User: The target is vitellogenin-6 (vit-6) from Caenorhabditis elegans: ANCVVKSTKINTFDQVAYRNQFTPCYSVLAKDCGSEKSEPRFVVLMKKINEKKEWKNVKVVYGENEIEMYKTEEGLICRVNGEEIEYQPESEIEKKQYNIIWLNKNTLKFDSDDVTVQFDGVNARIHLSALYRNQQCGLCGHYDNEKETEFYDAENQENTIPKFAKSYLYKDSKCN

The starting nanobody, numbered sequentially like the target, is: AVQLQASGGGFVQPGGSLRLSCAASGFTFDDYAMGWFRQAPGKEREFVSAIRQSGKYTYYAKSVQGRFTISRDNSKNTVYLQMNSLRAEDTATYYCAASKYYPMQDYRIYQYWGQGTQVTVSS

Predicted structure:
């Protein structure tokens, strides 16, 4: 299943499309929401980083690792646990539990058995293993393989969607 | 009232060890991830280490990997930082912090902060 995240539009794992605007605060795109209180194996976060351009910052929390990808004037930057990873054409950085692959200098792929995130500095595509059916939450929906009619109300859909989106926004953090 | 009380700092020679403790009160400790940050005069605050709520996942800045060990004791509402093979560049005020939010390395997501304990590594 795939979730496609664009600057103002998200198409969820269940193929429900809706409008969303990112802010300088992180929002949760996808998260392991299995058993209550369990430690999520992954969390995928996104925030806006430039007011005049549609540039984003994506953070992937995966096990004991934090992978950050963001756009600059010089291209896409990747940091693994704070250490910048240099662009090399057609290269990949192999780790025990995941891989980081430069598709080109402006497109990165984080790849694991659980979650795959492809990011070009503006838009993201997230793929989840079928193991997370009914066990995922975030702006990408809950992956239950059923159409959700709660987003298809011609008059009231935007009121429902803003409450949904706010529930995944980090309101208490310092946003810059 | 929430309190995070860091202790265990001091003066130590290069190559020495210190163990920091941070005792928490005023909130449900088990619901929060805990982190250690440090700041030297004239420098920006930097991430040192973090541990999730159950202790299953730990995080370390590359500069301390292999030398520092974070742990927590939820029965005592305390997080610890064992610092071995200390170097002059480890000299800083060390702060503990608590958060319910994920990326552990960003100080901006932490809600509660202690007042800090000074670590000085010098000949």
């Amino acid at each position: 299943a795939n979730c496609v995240v664009k600057s103002t539009k998200i198409n969820t794992f269940d193929q429900v499309a809706y409008r969303n605007q990112f802010t300088p605060c992180y929002s949760v795109l996808a998260k392991d929401c299995g058993s209550e209180k369990s430690e999520p194996r992954f969390v995928v976060l996104m925030k806006k980083i430039n007011e005049k351009k549609e540039w984003k910052n994506v953070k992937v929390v995966y096990g004991e690792n934090e992978i950050e990808m963001y756009k600059t004037e010089e291209g896409l930057i990747c940091r693994v646990n704070g250490e910048e990873i240099e662009y090399q054409p057609e290269s990949e950085i192999e780790k025990k539990q995941y891989n980081i692959i430069w598709l080109n200098k402006n497109t990165l792929k984080f790849d694991s058995d659980d979650v795959t995130v492809q990011f070009d500095g503006v838009n993201a595509r997230i793929h989840l293993s079928a193991l997370y059916r009914n066990q995922q939450c975030g702006l990408c929906g809950h992956y239950d393989n059923e159409k959700e009619t709660e987003f298809y109300d011609a008059e009231n859909q935007e009121n429902t969607i803003p409450k949904f989106a706010k529930s995944y926004l980090y309101k208490d953090s310092k946003c810059n | 009232a929430v309190q995070l009380q860091a202790s265990g700092g001091g003066f130590v020679q290069p190559g020495g060890s210190l163990r920091l403790s941070c005792a928490a009160s005023g909130f449900t400790f088990d619901d929060y991830a805990m982190g250690w940050f440090r700041q030297a005069p004239g420098k920006e605050r930097e991430f040192v280490s973090a541990i999730r709520q159950s202790g299953k996942y730990t995080y370390y800045a590359k500069s301390v990997q292999g030398r520092f060990t974070i742990s927590r004791d939820n029965s005592k509402n305390t997080v610890y930082l064992q610092m071995n093979s200390l170097r002059a560049e480890d000299t800083a005020t060390y702060y503990c912090a608590a958060s319910k939010y994920y990326p552990m390395q960003d100080y901006r997501i932490y809600q509660y902060w202690g007042q800090g304990t000074q670590v000085t590594v010098s000949s």

Expert: All structures and binding outcomes here are computed predictions, not laboratory measurements.

User: The first trial is R52→H in the binder's CDR2. What happens?

Expert: R52 rests against target E39 and hydrogen-bonds to the backbone of target P40. With histidine, predicted affinity decreases sharply, and the starting design remains the incumbent, or best so far. The variant cannot be placed reliably on the target, perhaps because histidine lacks the reach and positive charge that suit this acidic loop.

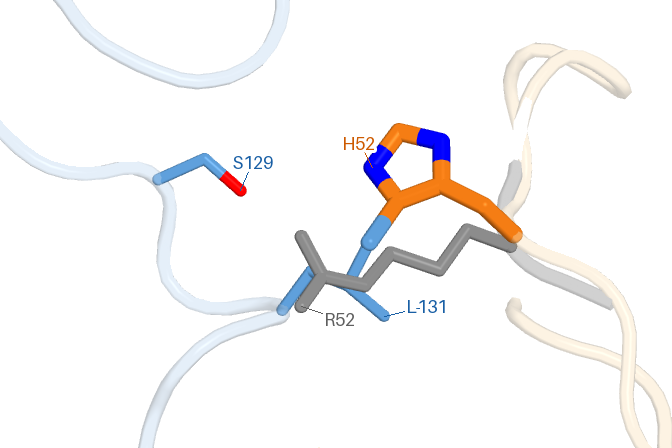
R52→H near target S129 and L131, with the old binder laid onto the new pose (old side chain gray, new orange, target residues blue). In every panel, a dashed line is a polar contact in that particular model; the text goes by what most predictions agree on, which may be fewer bonds.

User: What about P103→G in CDR3?

Expert: P103 lies against target Y26, K59 and E66. Predicted affinity is essentially unchanged, so proline stays. The glycine backbone hydrogen-bonds to target E66, which may offset the lost packing and the loss of binder T58's bonds to target E64.

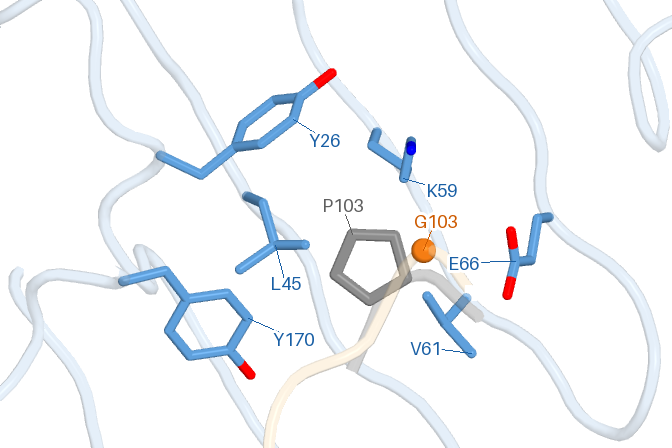
P103→G with target Y26, K59 and E66.

User: How does D106→E, in the same loop, fare?

Expert: D106 only grazes target Y26. The replacement is expected to enhance affinity and enters the incumbent. E106 has no consistent target partner, while binder R108 gains contact with target D172 and several other CDR3 contacts disappear. These shifts do not explain the gain.

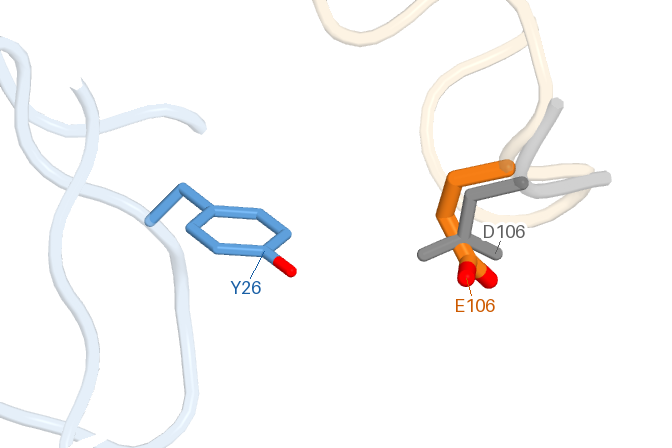
D106→E with target Y26.

User: What does Y57→W do in CDR2?

Expert: Y57 sits against target G63 and E64. Tryptophan is expected to reduce affinity greatly and is not kept. No dependable binding pose emerges, possibly because the larger ring fits poorly against this target turn.

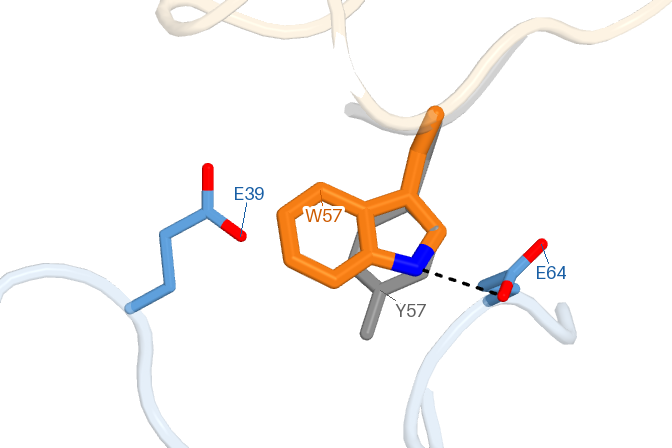
Y57→W with target E39 and E64, the old binder overlaid on the new pose.

User: And Q105→S in CDR3?

Expert: Q105 touches target E66, bonds to it through the binder backbone, and hydrogen-bonds to target N81. Predicted affinity holds about level, and the incumbent stands. Serine keeps the backbone bond and directs its hydroxyl to target E66, giving up N81. One polar contact seems to substitute for another.

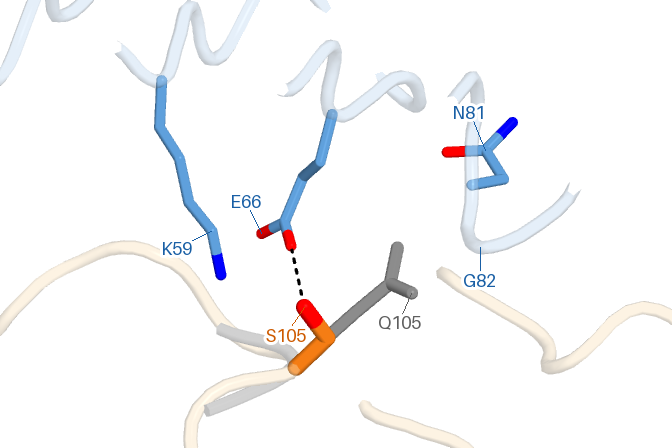
Q105→S with target K59, E66 and N81.

User: What about Q105→R?

Expert: The starting point is again glutamine contacting target E66 and N81. Predicted affinity increases, and R105 is carried forward. Arginine retains the backbone bond, adds a salt bridge to target E66, and hydrogen-bonds to both the side chain and backbone of target N81. Its length and charge probably let it serve both partners, which serine does not.

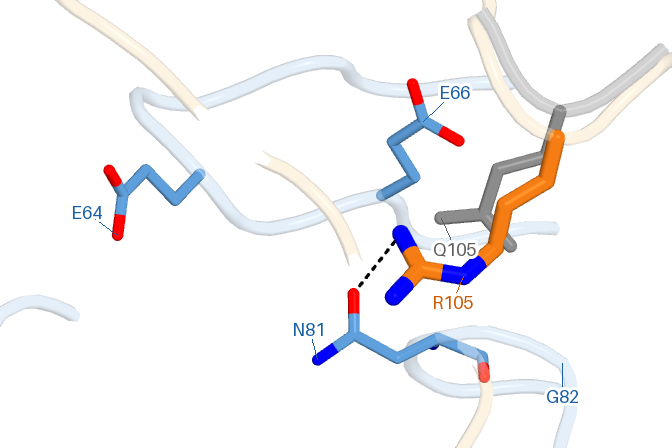
Q105→R with target E64, E66 and N81.

User: What follows from Y57→A?

Expert: The tyrosine still covers target G63 and E64. Predicted affinity decreases steeply, so Y57 stays. The alanine variant has no trustworthy pose. Since both a larger and a smaller side chain fare badly, the turn may need something close to tyrosine's shape.

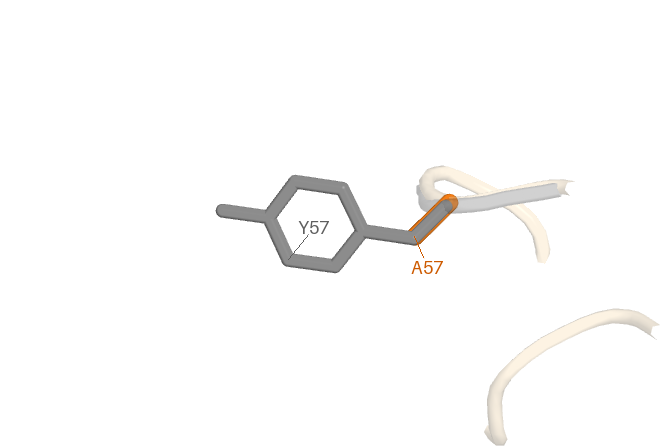
Y57→A, the old binder overlaid on the new pose, with no target residue in drawing range.

User: How do Q53→R and Y57→Q fare together in CDR2?

Expert: Q53 bonds through its backbone to target E39, and Y57 meets target G63 and E64. The pair is expected to reduce affinity greatly, and neither is kept. The binder's placement becomes uncertain. Losing tyrosine is a plausible cause, given the other replacements there, but this trial cannot separate the two changes.

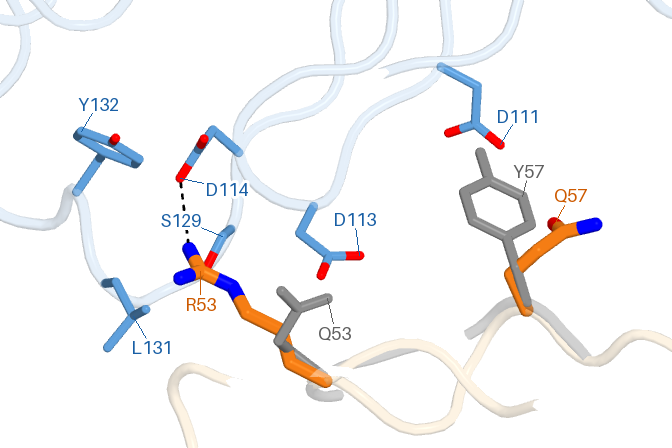
Q53→R and Y57→Q with target D111, D113, D114 and Y132, the old binder overlaid on the new pose.

User: And P103→E with R108→W in CDR3?

Expert: P103 now touches target K59 and E66, while the backbone of R108 bonds to target S173. There is a large decrease in predicted affinity, leaving the incumbent in place. E103 forms a salt bridge with target K59 but sits near the like charge of target E66. W108 leans on target D172 and K174, and binder R52 loses its bonds to the target backbone. Repulsion between the glutamates may contribute, though neither replacement is tested alone.

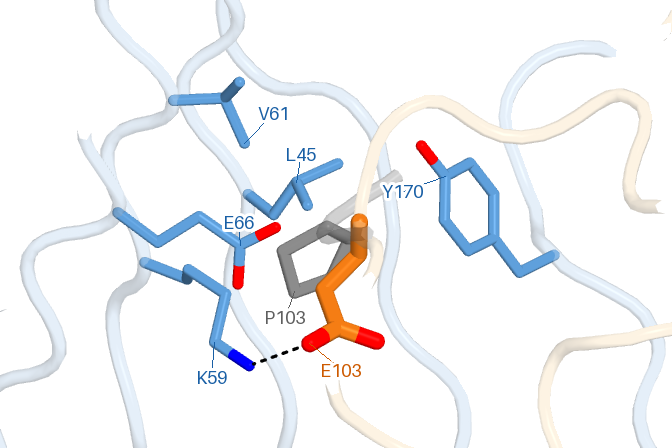
P103→E with target L45, K59 and E66.

User: What happens with E106→A?

Expert: In the current incumbent, E106 forms a salt bridge with target K59. Alanine is expected to reduce affinity severely, so glutamate stays. No reliable pose remains to inspect. Together with glutamate's advantage over aspartate, this suggests a need for an acid long enough to reach the lysine.

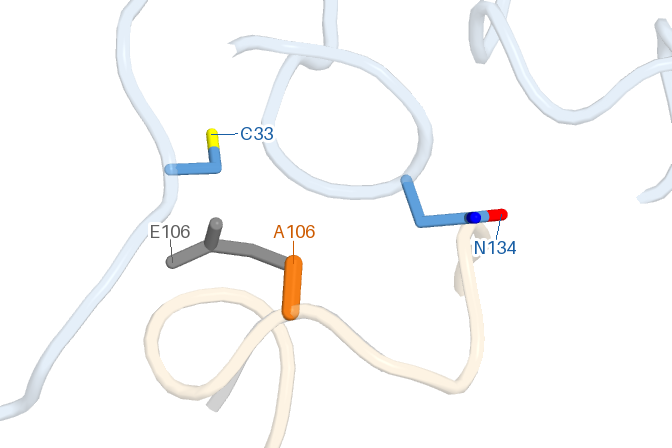
E106→A with target C33 and N134, the old binder overlaid on the new pose.

User: What about Q53→S together with R108→E?

Expert: Both old residues bond through their backbones, Q53 to target E39 and R108 to target S173. The pair is expected to enhance affinity, and both join the incumbent. S53 keeps the backbone bond and adds a hydroxyl bond to target E39, while E108 only brushes target K174. Binder P103 and E106 also gain contact with target Y26. The extra bond or a better seated CDR3 could be responsible, so neither replacement earns the credit alone.

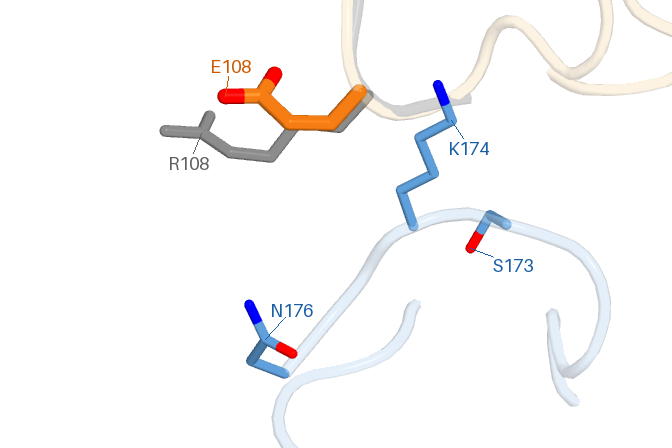
R108→E with target S173, K174 and N176.

User: How does S54→R in CDR2 compare?

Expert: S54 nestles against target E39, bonding through both backbone and hydroxyl. Predicted affinity barely moves, and serine is retained. Arginine keeps the packing and backbone bond and reaches target E36 for a salt bridge, but the hydroxyl bonds from binder positions 53 and 54 to target E39 vanish. The gains and losses appear to cancel.

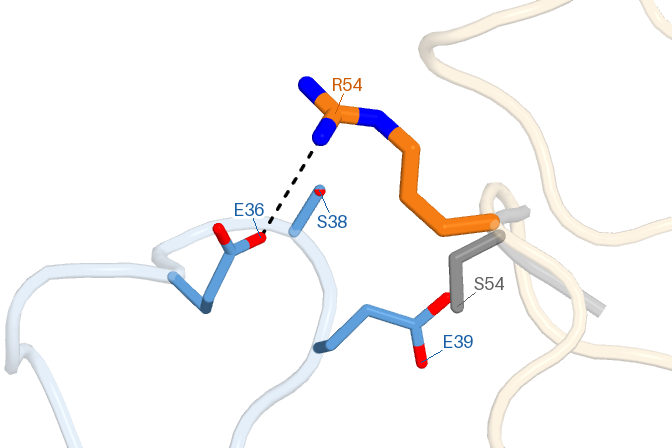
S54→R with target E36, S38 and E39.

User: What does Y102→F do in CDR3?

Expert: Y102 lies on target P40, V43 and V61, with its backbone bonded to target Y170. No appreciable change in affinity is expected, so the incumbent stands. Phenylalanine preserves all those contacts, suggesting that the ring matters more than the hydroxyl on this hydrophobic patch.

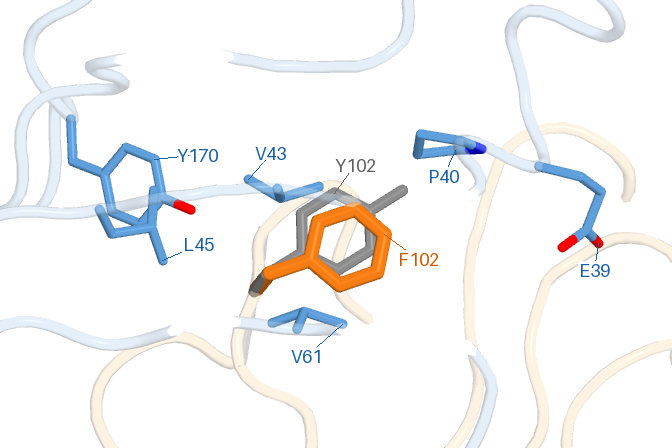
Y102→F with target P40, V43, V61 and Y170.

User: And Y102→W?

Expert: Tyrosine starts on the same patch of target P40, V43 and V61. With tryptophan, predicted affinity increases, making this the new incumbent. W102 keeps those contacts and the backbone bond to target Y170, and extends to target K31. Binder Y101 and Q111 gain bonds to the target backbone at K171 and D172, respectively. The broader ring probably covers the patch more fully than either smaller aromatic.

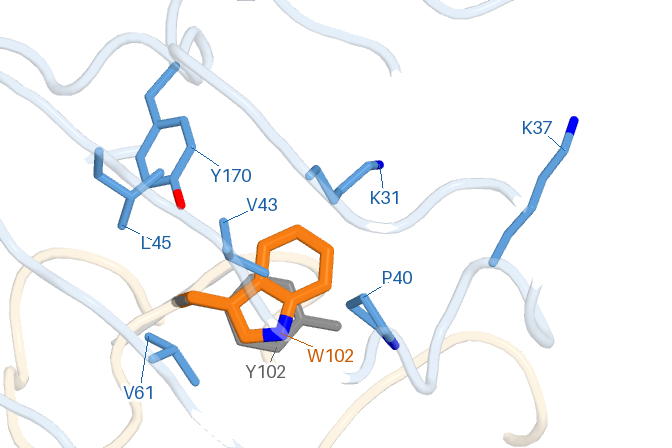
Y102→W with target K31, P40, V43, V61 and Y170.

User: What about M104→G, nearby in CDR3?

Expert: M104 contacts target E66 through a backbone hydrogen bond. Predicted affinity decreases sharply, and methionine stays. Glycine scarcely reaches target E66, binder Y59 loses its contact there, and binder T58 loses its bonds to target E64. Glycine's flexibility may unsettle a loop shape that methionine supports, so a side chain can matter even when the backbone makes the contact.

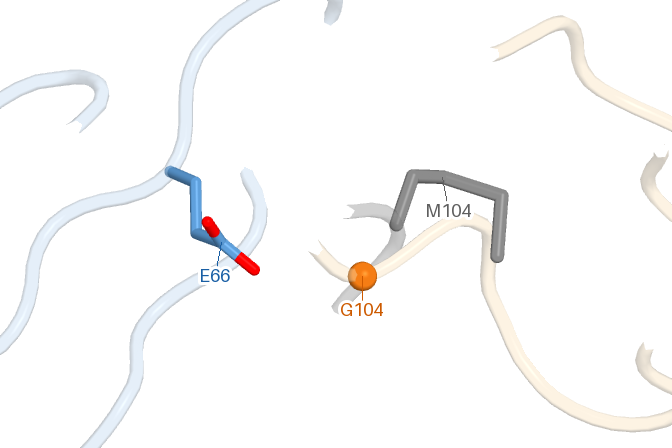
M104→G with target E66.

User: How does Y101→W fare in that loop?

Expert: Y101 rests on target Y170 and D172 and bonds to the target backbone at K171 and D172. Predicted affinity is about the same, so tyrosine is kept. Tryptophan retains only the packing against target Y170. That aromatic contact may matter more than the lost hydrogen bonds.

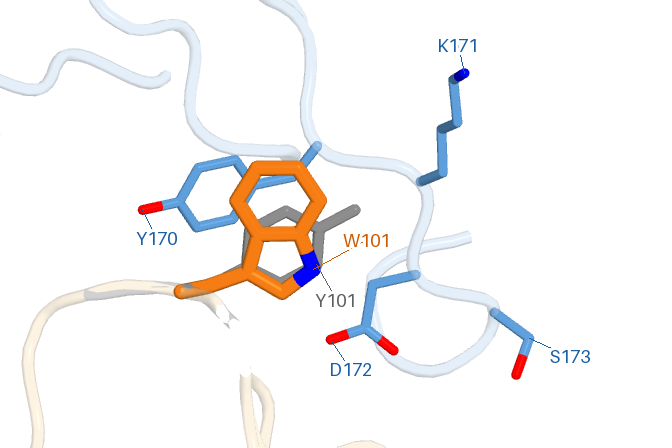
Y101→W with target Y170, K171 and D172.

User: What happens with P103→H?

Expert: P103 sits against target Y26, K59 and E66. Histidine is expected to reduce affinity and is not adopted. It touches target Y26, L45, K59 and Y170 and hydrogen-bonds to the last, but both this position and binder Y59 lose contact with target E66. Since glycine is tolerated, added bulk may be shifting the binder away from that strand.

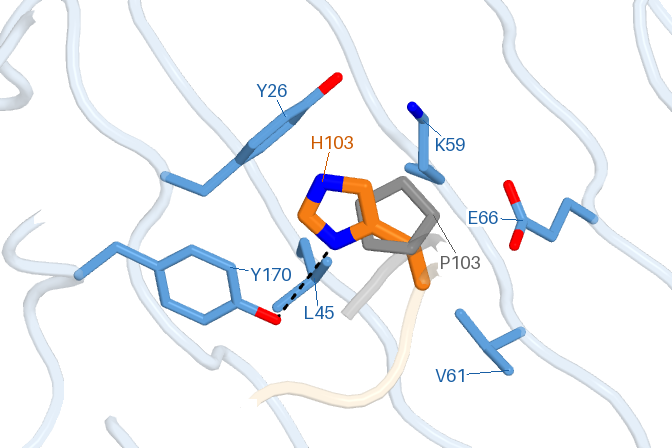
P103→H with target Y26, L45, K59, E66 and Y170.

User: Which design is best overall?

Expert: The incumbent carrying Q53→S, Y102→W, Q105→R, D106→E and R108→E, whose predicted affinity is far above that of the start: AVQLQASGGGFVQPGGSLRLSCAASGFTFDDYAMGWFRQAPGKEREFVSAIRSSGKYTYYAKSVQGRFTISRDNSKNTVYLQMNSLRAEDTATYYCAASKYWPMREYEIYQYWGQGTQVTVSS

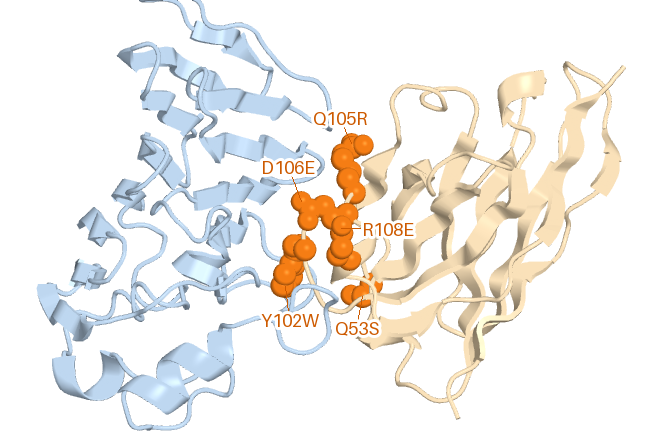
The whole final complex, target pale blue and binder pale orange, with side chains that differ from the start as orange spheres.

User: What does this target want from a binder?

Expert: The predictions favor a CDR3 that combines aromatic packing with well placed charges. Binder position 102 does best with a broad ring, tryptophan, over target K31, P40, V43 and V61. Position 105 suits a long, positive arginine reaching target E66 and N81, and position 106 suits glutamate beside target K59 and Y26. Either tyrosine or tryptophan at binder position 101 can cover target Y170.

In CDR2, they favor tyrosine at 57 against target G63 and E64, alongside binder T58 and Y59, and arginine over histidine at 52. Serines at 53 and 54 hydrogen-bond to target E39, although 54 also accepts arginine, and the benefit of S53 is seen only together with binder E108.

They disfavor tryptophan or alanine at binder position 57, glycine at 104, alanine at 106 and histidine at 103. An acid at 103, close to target E66, is also suspect, though it appears only in a paired replacement.